User: The target is Xre, a helix-turn-helix transcriptional regulator from an unclassified Pseudovibrio: MEKAAKQYESIGNRLRLIRDHTGLTQQEFAEKHGFNRARYNHWETGLRRISLDCAYKIRETYDITLDYIYLGREAGLPQSFIQTISKPTTKK

The starting nanobody, numbered sequentially along its chain, is: QVQLQESGGGLVQAGGSLRLSCAASGSLAGFVAYGWYRQAPGKEREFVATISWVGVTNYADSVKGRFTISRDNAKNTVYLQMNSLKPEDTAVYYCAVRIRESYYDTDYDLYWGQGTQVTVSS

Backbone model:
Amino acid sequence: MEKAAKQYESIGNRLRLIRDHTGLTQQEFAEKHGFNRARYNHWETGLRRISLDCAYKIRETYDITLDYIYLGREAGLPQSFIQTISKPTTKK
Amino acid sequence: QVQLQESGGGLVQAGGSLRLSCAASGSLAGFVAYGWYRQAPGKEREFVATISWVGVTNYADSVKGRFTISRDNAKNTVYLQMNSLKPEDTAVYYCAVRIRESYYDTDYDLYWGQGTQVTVSS
């Protein structure tokens, strides 16, 4: 059973929203942060949880909090990113 | 169903400037970003710049400080202002639109223009 893809689904979904904020493909986003592309894909799909060191790189680039990445708390997020997560067309 | 038309390429002397335009038509439902790429003879296509729908920009290191991506949402048009051009900037430049058509896709569908030639002579 492929329940492993669901274990970290919420973290993976928030990573995808962060990448949508940048407009970068998975390959470009991974290269920018020094991530292996296949490992990054596993984080976005929820198969694996992003490591703290790698999440910290994303925080340093976009000022998106670790509390958002891991816990979904929206306090302290940049306003432009709030605009991204409110975009209704990303759900179609 | 998205159609892209680049313009503004040409021949220019080193140190000169060009401004590329790319007009998008058709459906932009699911639009995420515009991008510019380039491909020199004998090389793989490489990333140049992107601008997301909220205005986040990214540039290749080789063009930072010389190129500026911008957009006009009313005209569905993206621009690339290229200053201080060098012979190594010679390439076919491609416009791209990035669309997430399905929530279940992990990456974007990319729609490409036909390209416009930029030639920088020394």

How does it sit?

Model: Every structure and binding effect here is a computed prediction, not a measurement. The binder wraps around target residues R16 to E28. In CDR3, R98 forms a salt bridge with the target's E28, R100 with D20, and D107 with R19 and R37. CDR2 lies against the target's H21, T22 and Q83, while framework residues Y37 and F47 meet E28.

User: In CDR3, T106 hydrogen-bonds through its backbone to the target's R19. What does T106S do?

Model: Predicted affinity holds steady. Serine keeps that bond and adds another to Q26, so the threonine methyl seems dispensable. The start remains the working design.

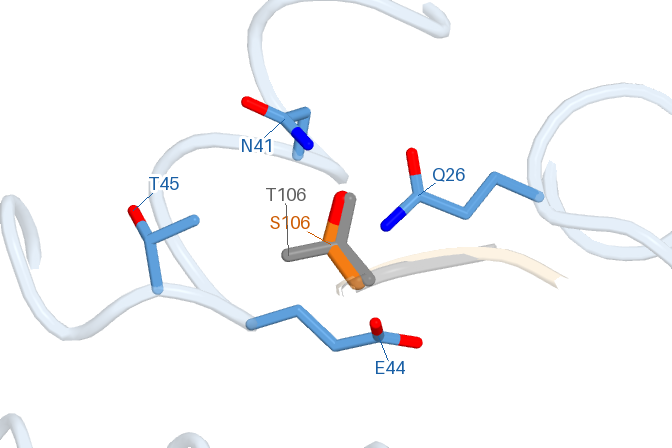
T106S near target Q26, N41, E44 and T45, with the old side chain gray, the new orange and the target blue. Only one of the repeated predictions is pictured each time, with dashes for its possible hydrogen bonds; the text counts only contacts that most of the models share.

User: CDR2's S52 hydrogen-bonds to the target's H21 backbone and rests against T22. What about S52Q?

Model: The modelled interface deteriorates, and the mutant has no reliable placement. Glutamine is probably too long for a spot so close to the target's backbone.

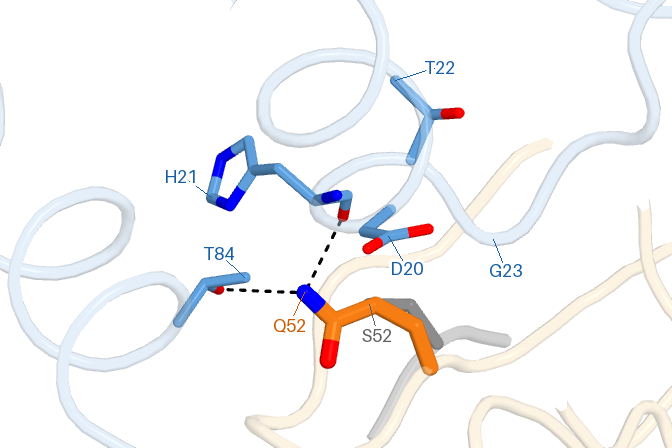
S52Q with target D20 to G23 and T84.

User: E101 in CDR3 makes no lasting target contact. And E101Y?

Model: The prediction hardly moves. Tyrosine finds no partner either, although binder Y103 now touches the target's N13.

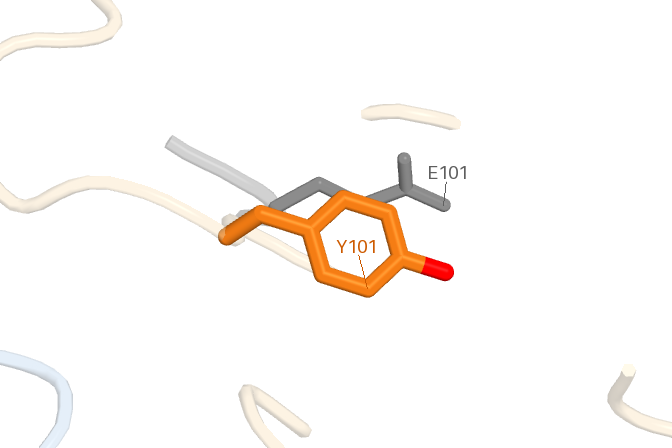
E101Y, with no target residue near enough to draw.

User: Y103 in CDR3 lies against the target's K91. What happens with Y103G?

Model: There is no predicted gain or loss. Glycine only grazes R16, suggesting that the ring's contact contributes little.

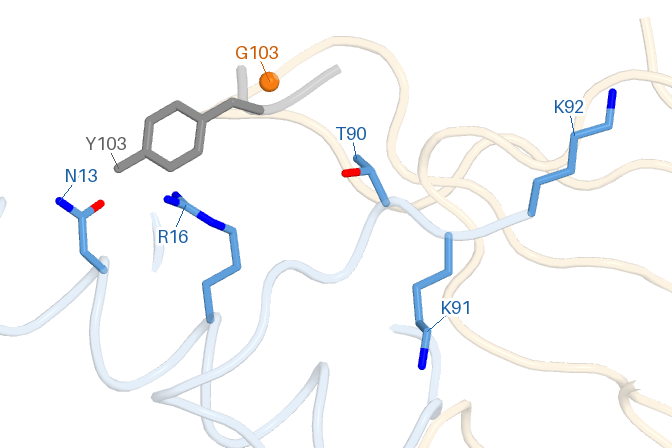
Y103G with target N13, R16 and T90 to K92.

User: Y103D puts an acid in place of that ring beside K91.

Model: Predicted affinity stays level. Aspartate bonds to the target's R16 through its backbone but forms no salt bridge.

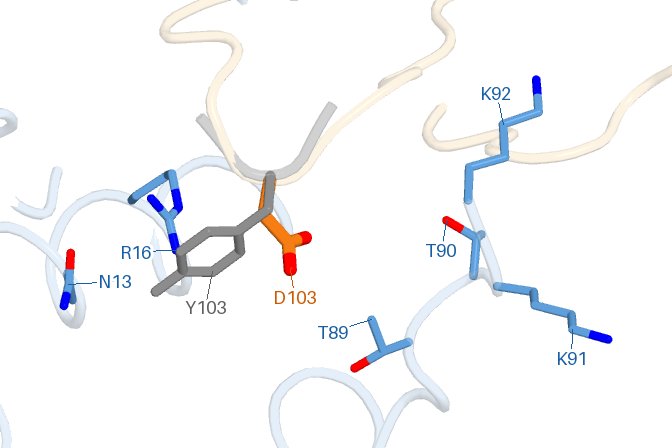
Y103D with target N13, R16 and T89 to K92.

User: G30 in CDR1 brushes the target's T89, and R98 bonds to the G23 backbone as well as E28. What about G30P with R98S?

Model: Together they bring a large predicted loss, with no dependable pose. Serine may be too short to reach G23, or proline may distort CDR1; the pair cannot separate these.

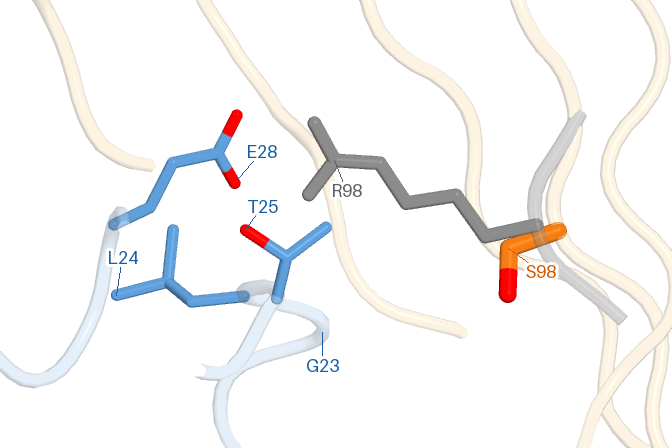
R98S laid onto the working design's pose, with target G23, L24, T25 and E28.

User: How does Y103H fare where tyrosine meets the target's K91?

Model: It is expected neither to help nor to hurt. Histidine just skims R16 and T89. The position appears tolerant, and the working design is still the start.

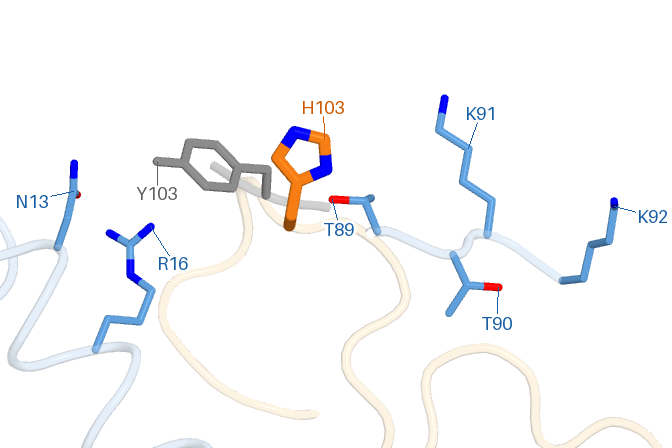
Y103H with target N13, R16 and T89 to K92.

User: CDR1's A33 sits against the target's G23, and CDR2's W53 against Q83, T84 and K87. What do A33N and W53F do together?

Model: They are predicted to destabilize the complex severely, leaving its arrangement uncertain. Asparagine may crowd G23, though the smaller ring at 53 could also matter.

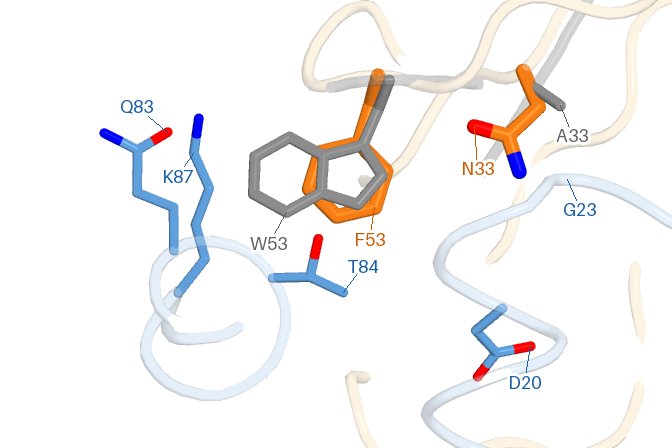
A33N and W53F with target D20, G23, Q83, T84 and K87.

User: Y104 in CDR3 has no persistent contact. What about Y104G?

Model: Predicted binding is much the same. The glycine backbone bonds to the target's R16, and the ring seems unnecessary.

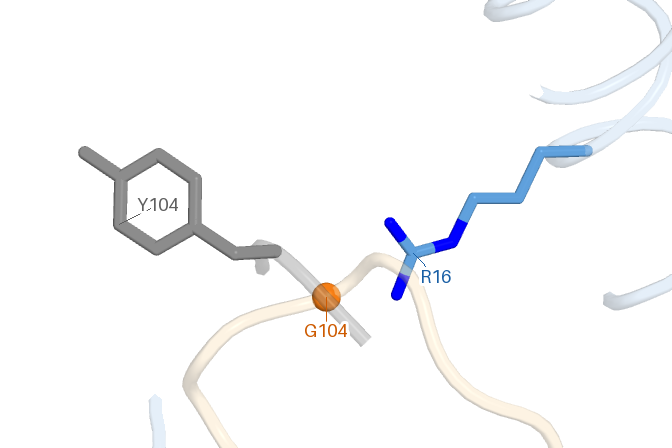
Y104G with target R16.

User: Next, A33Q replaces the alanine against the target's G23, and S102Q changes a CDR3 residue with no regular partner.

Model: Predicted affinity falls sharply, and no trustworthy pose emerges. Both mutants that enlarge A33 fare badly, suggesting little room against G23, though neither changes it alone.

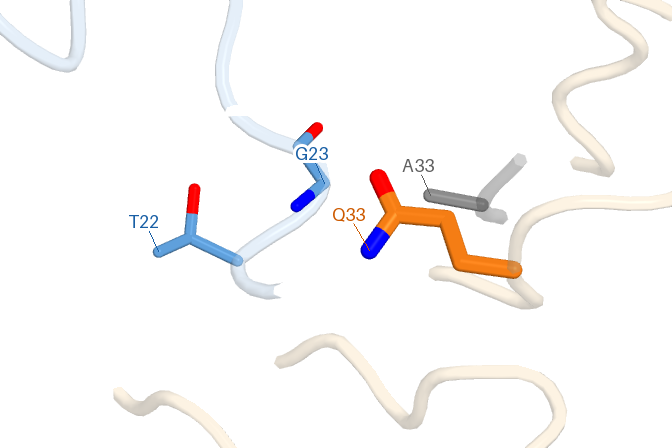
A33Q with target T22 and G23.

User: R98 holds the target's G23 and E28, while L110 in CDR3 grazes T25. What about R98D with L110A?

Model: The modelled interface deteriorates greatly, and the binder cannot be placed with confidence. Aspartate cannot donate the hydrogen bond to G23 and may repel E28, but L110A's share is unknown.

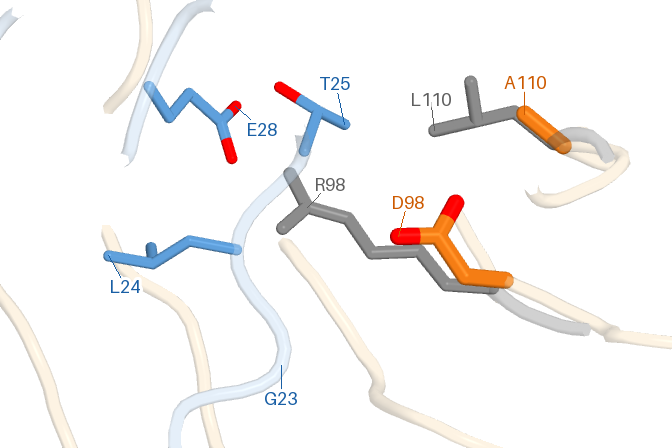
R98D and L110A laid onto the working design's pose, with target G23, L24, T25 and E28.

User: And L110Q alone, at that light contact with T25?

Model: Predicted affinity rises, and this mutant becomes the working design. Glutamine makes no stable target contact, and binder Y108 loses its packing against L24, so the contacts do not explain the gain.

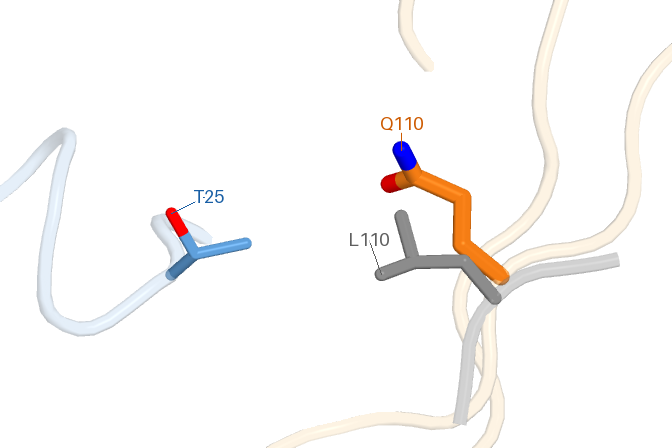
L110Q with target T25.

User: In this working design, W53 rests on the target's T84 and T89. What does W53F do alone?

Model: It is predicted to stabilize the complex and is carried forward. Phenylalanine keeps those contacts and adds D20. Binder Y108 also packs against D20, and the T106 backbone bonds to Q26. The smaller ring may fit more snugly, which makes A33N the likelier cause of the earlier pair's loss.

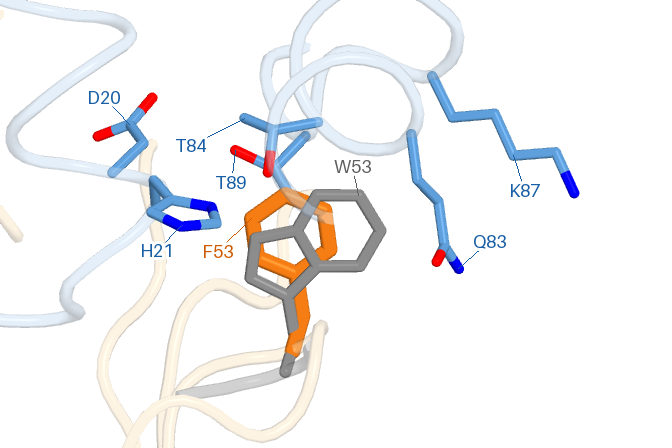
W53F with target D20, H21, Q83, T84, K87 and T89.

User: R100 pairs with the target's D20 and touches R16 and T90, close to the positive charges of R16 and R19. What about R100Y?

Model: That is expected to hurt, so arginine stays. Tyrosine retains only the R16 contact. The salt bridge apparently outweighs any repulsion from neighboring arginines.

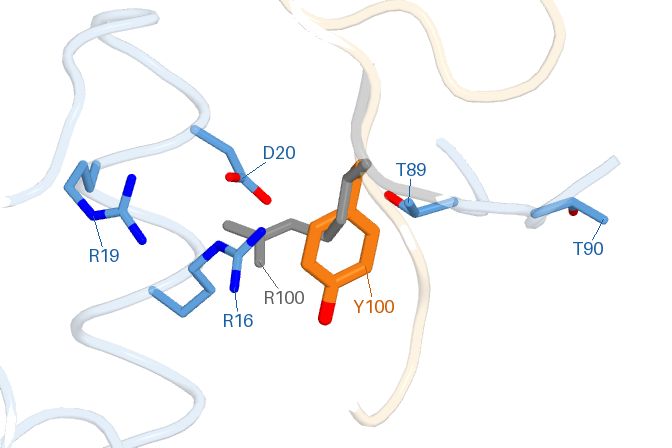
R100Y with target R16, R19, D20, T89 and T90.

User: F53 touches the target's D20, T84 and T89, and R98 still holds G23 and E28. What about F53Y with R98H?

Model: The pair gives a large predicted gain and becomes the working design. Y53 lies against D20, K87 and T89 and hydrogen-bonds to the K87 backbone. H98 gives up the salt bridge but keeps the G23 bond. Elsewhere, binder Y37 packs against E28, T50 against L24, and the Y103 backbone bonds to R16.

Tyrosine's hydroxyl may anchor the ring, and the compact histidine may let the framework settle closer, but neither mutation can be credited alone.

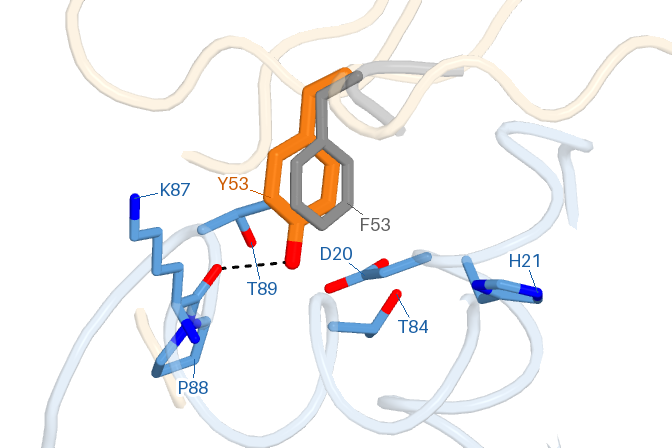
F53Y with target D20, H21, T84 and K87 to T89.

User: What of Y53M with R100F, replacing the tyrosine bonded to the target's K87 and the arginine paired with D20?

Model: The predicted loss is large. Methionine makes no lasting contact, and phenylalanine touches only R16. Binder V32, V54 and Y103 also lose contacts with D20, H21 and N13, respectively. Losing both the ring at 53 and the salt bridge probably loosens the grip around D20.

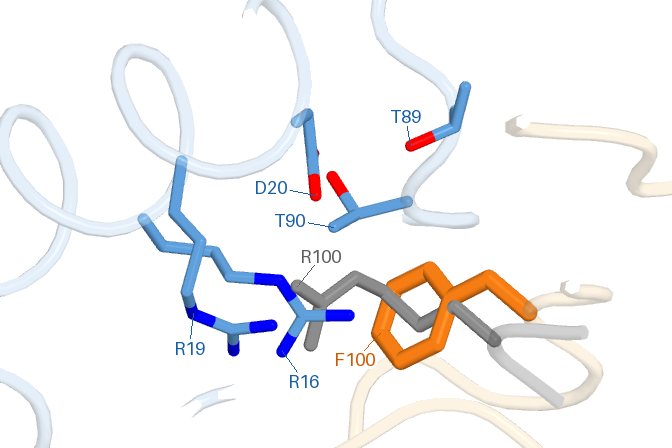
R100F with target R16, R19, D20, T89 and T90.

User: Which design comes out best?

Model: The one carrying W53Y, R98H and L110Q, with a confidently modelled interface and a large predicted gain over the start: QVQLQESGGGLVQAGGSLRLSCAASGSLAGFVAYGWYRQAPGKEREFVATISYVGVTNYADSVKGRFTISRDNAKNTVYLQMNSLKPEDTAVYYCAVHIRESYYDTDYDQYWGQGTQVTVSS

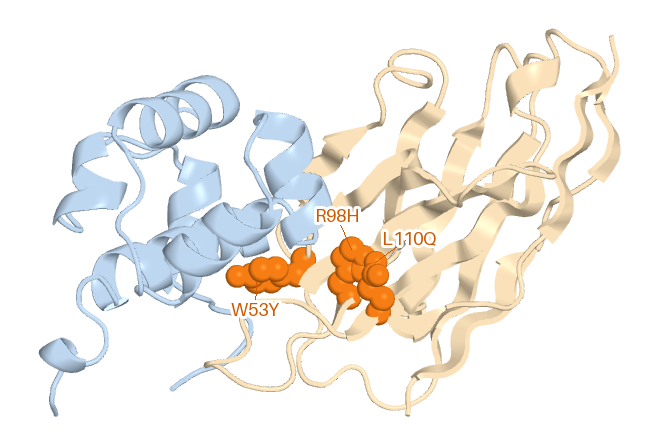
The final complex, with the target pale blue, the binder pale orange and changed side chains as orange spheres.

User: What does this target want from a binder?

Model: The predictions favor small residues at binder positions 33 and 52, close to the target's H21 to G23. They favor an aromatic ring at 53, with tyrosine reaching the K87 backbone, and arginine at 100 to pair with D20. At 98, a donor that reaches the G23 backbone seems to matter more than a salt bridge to E28. Glutamine is favored over leucine at 110, for unclear reasons.

Binder D107 against R19 and R37, Y108 against D20, and Y37 and F47 against E28 also carry the modelled interface, though none is varied. Positions 101, 103, 104 and 106 tolerate the mutations tried. The predictions argue against enlarging 52 or replacing R100 with an aromatic residue and, from paired mutations only, against bulk at 33, methionine at 53, and serine or aspartate at 98.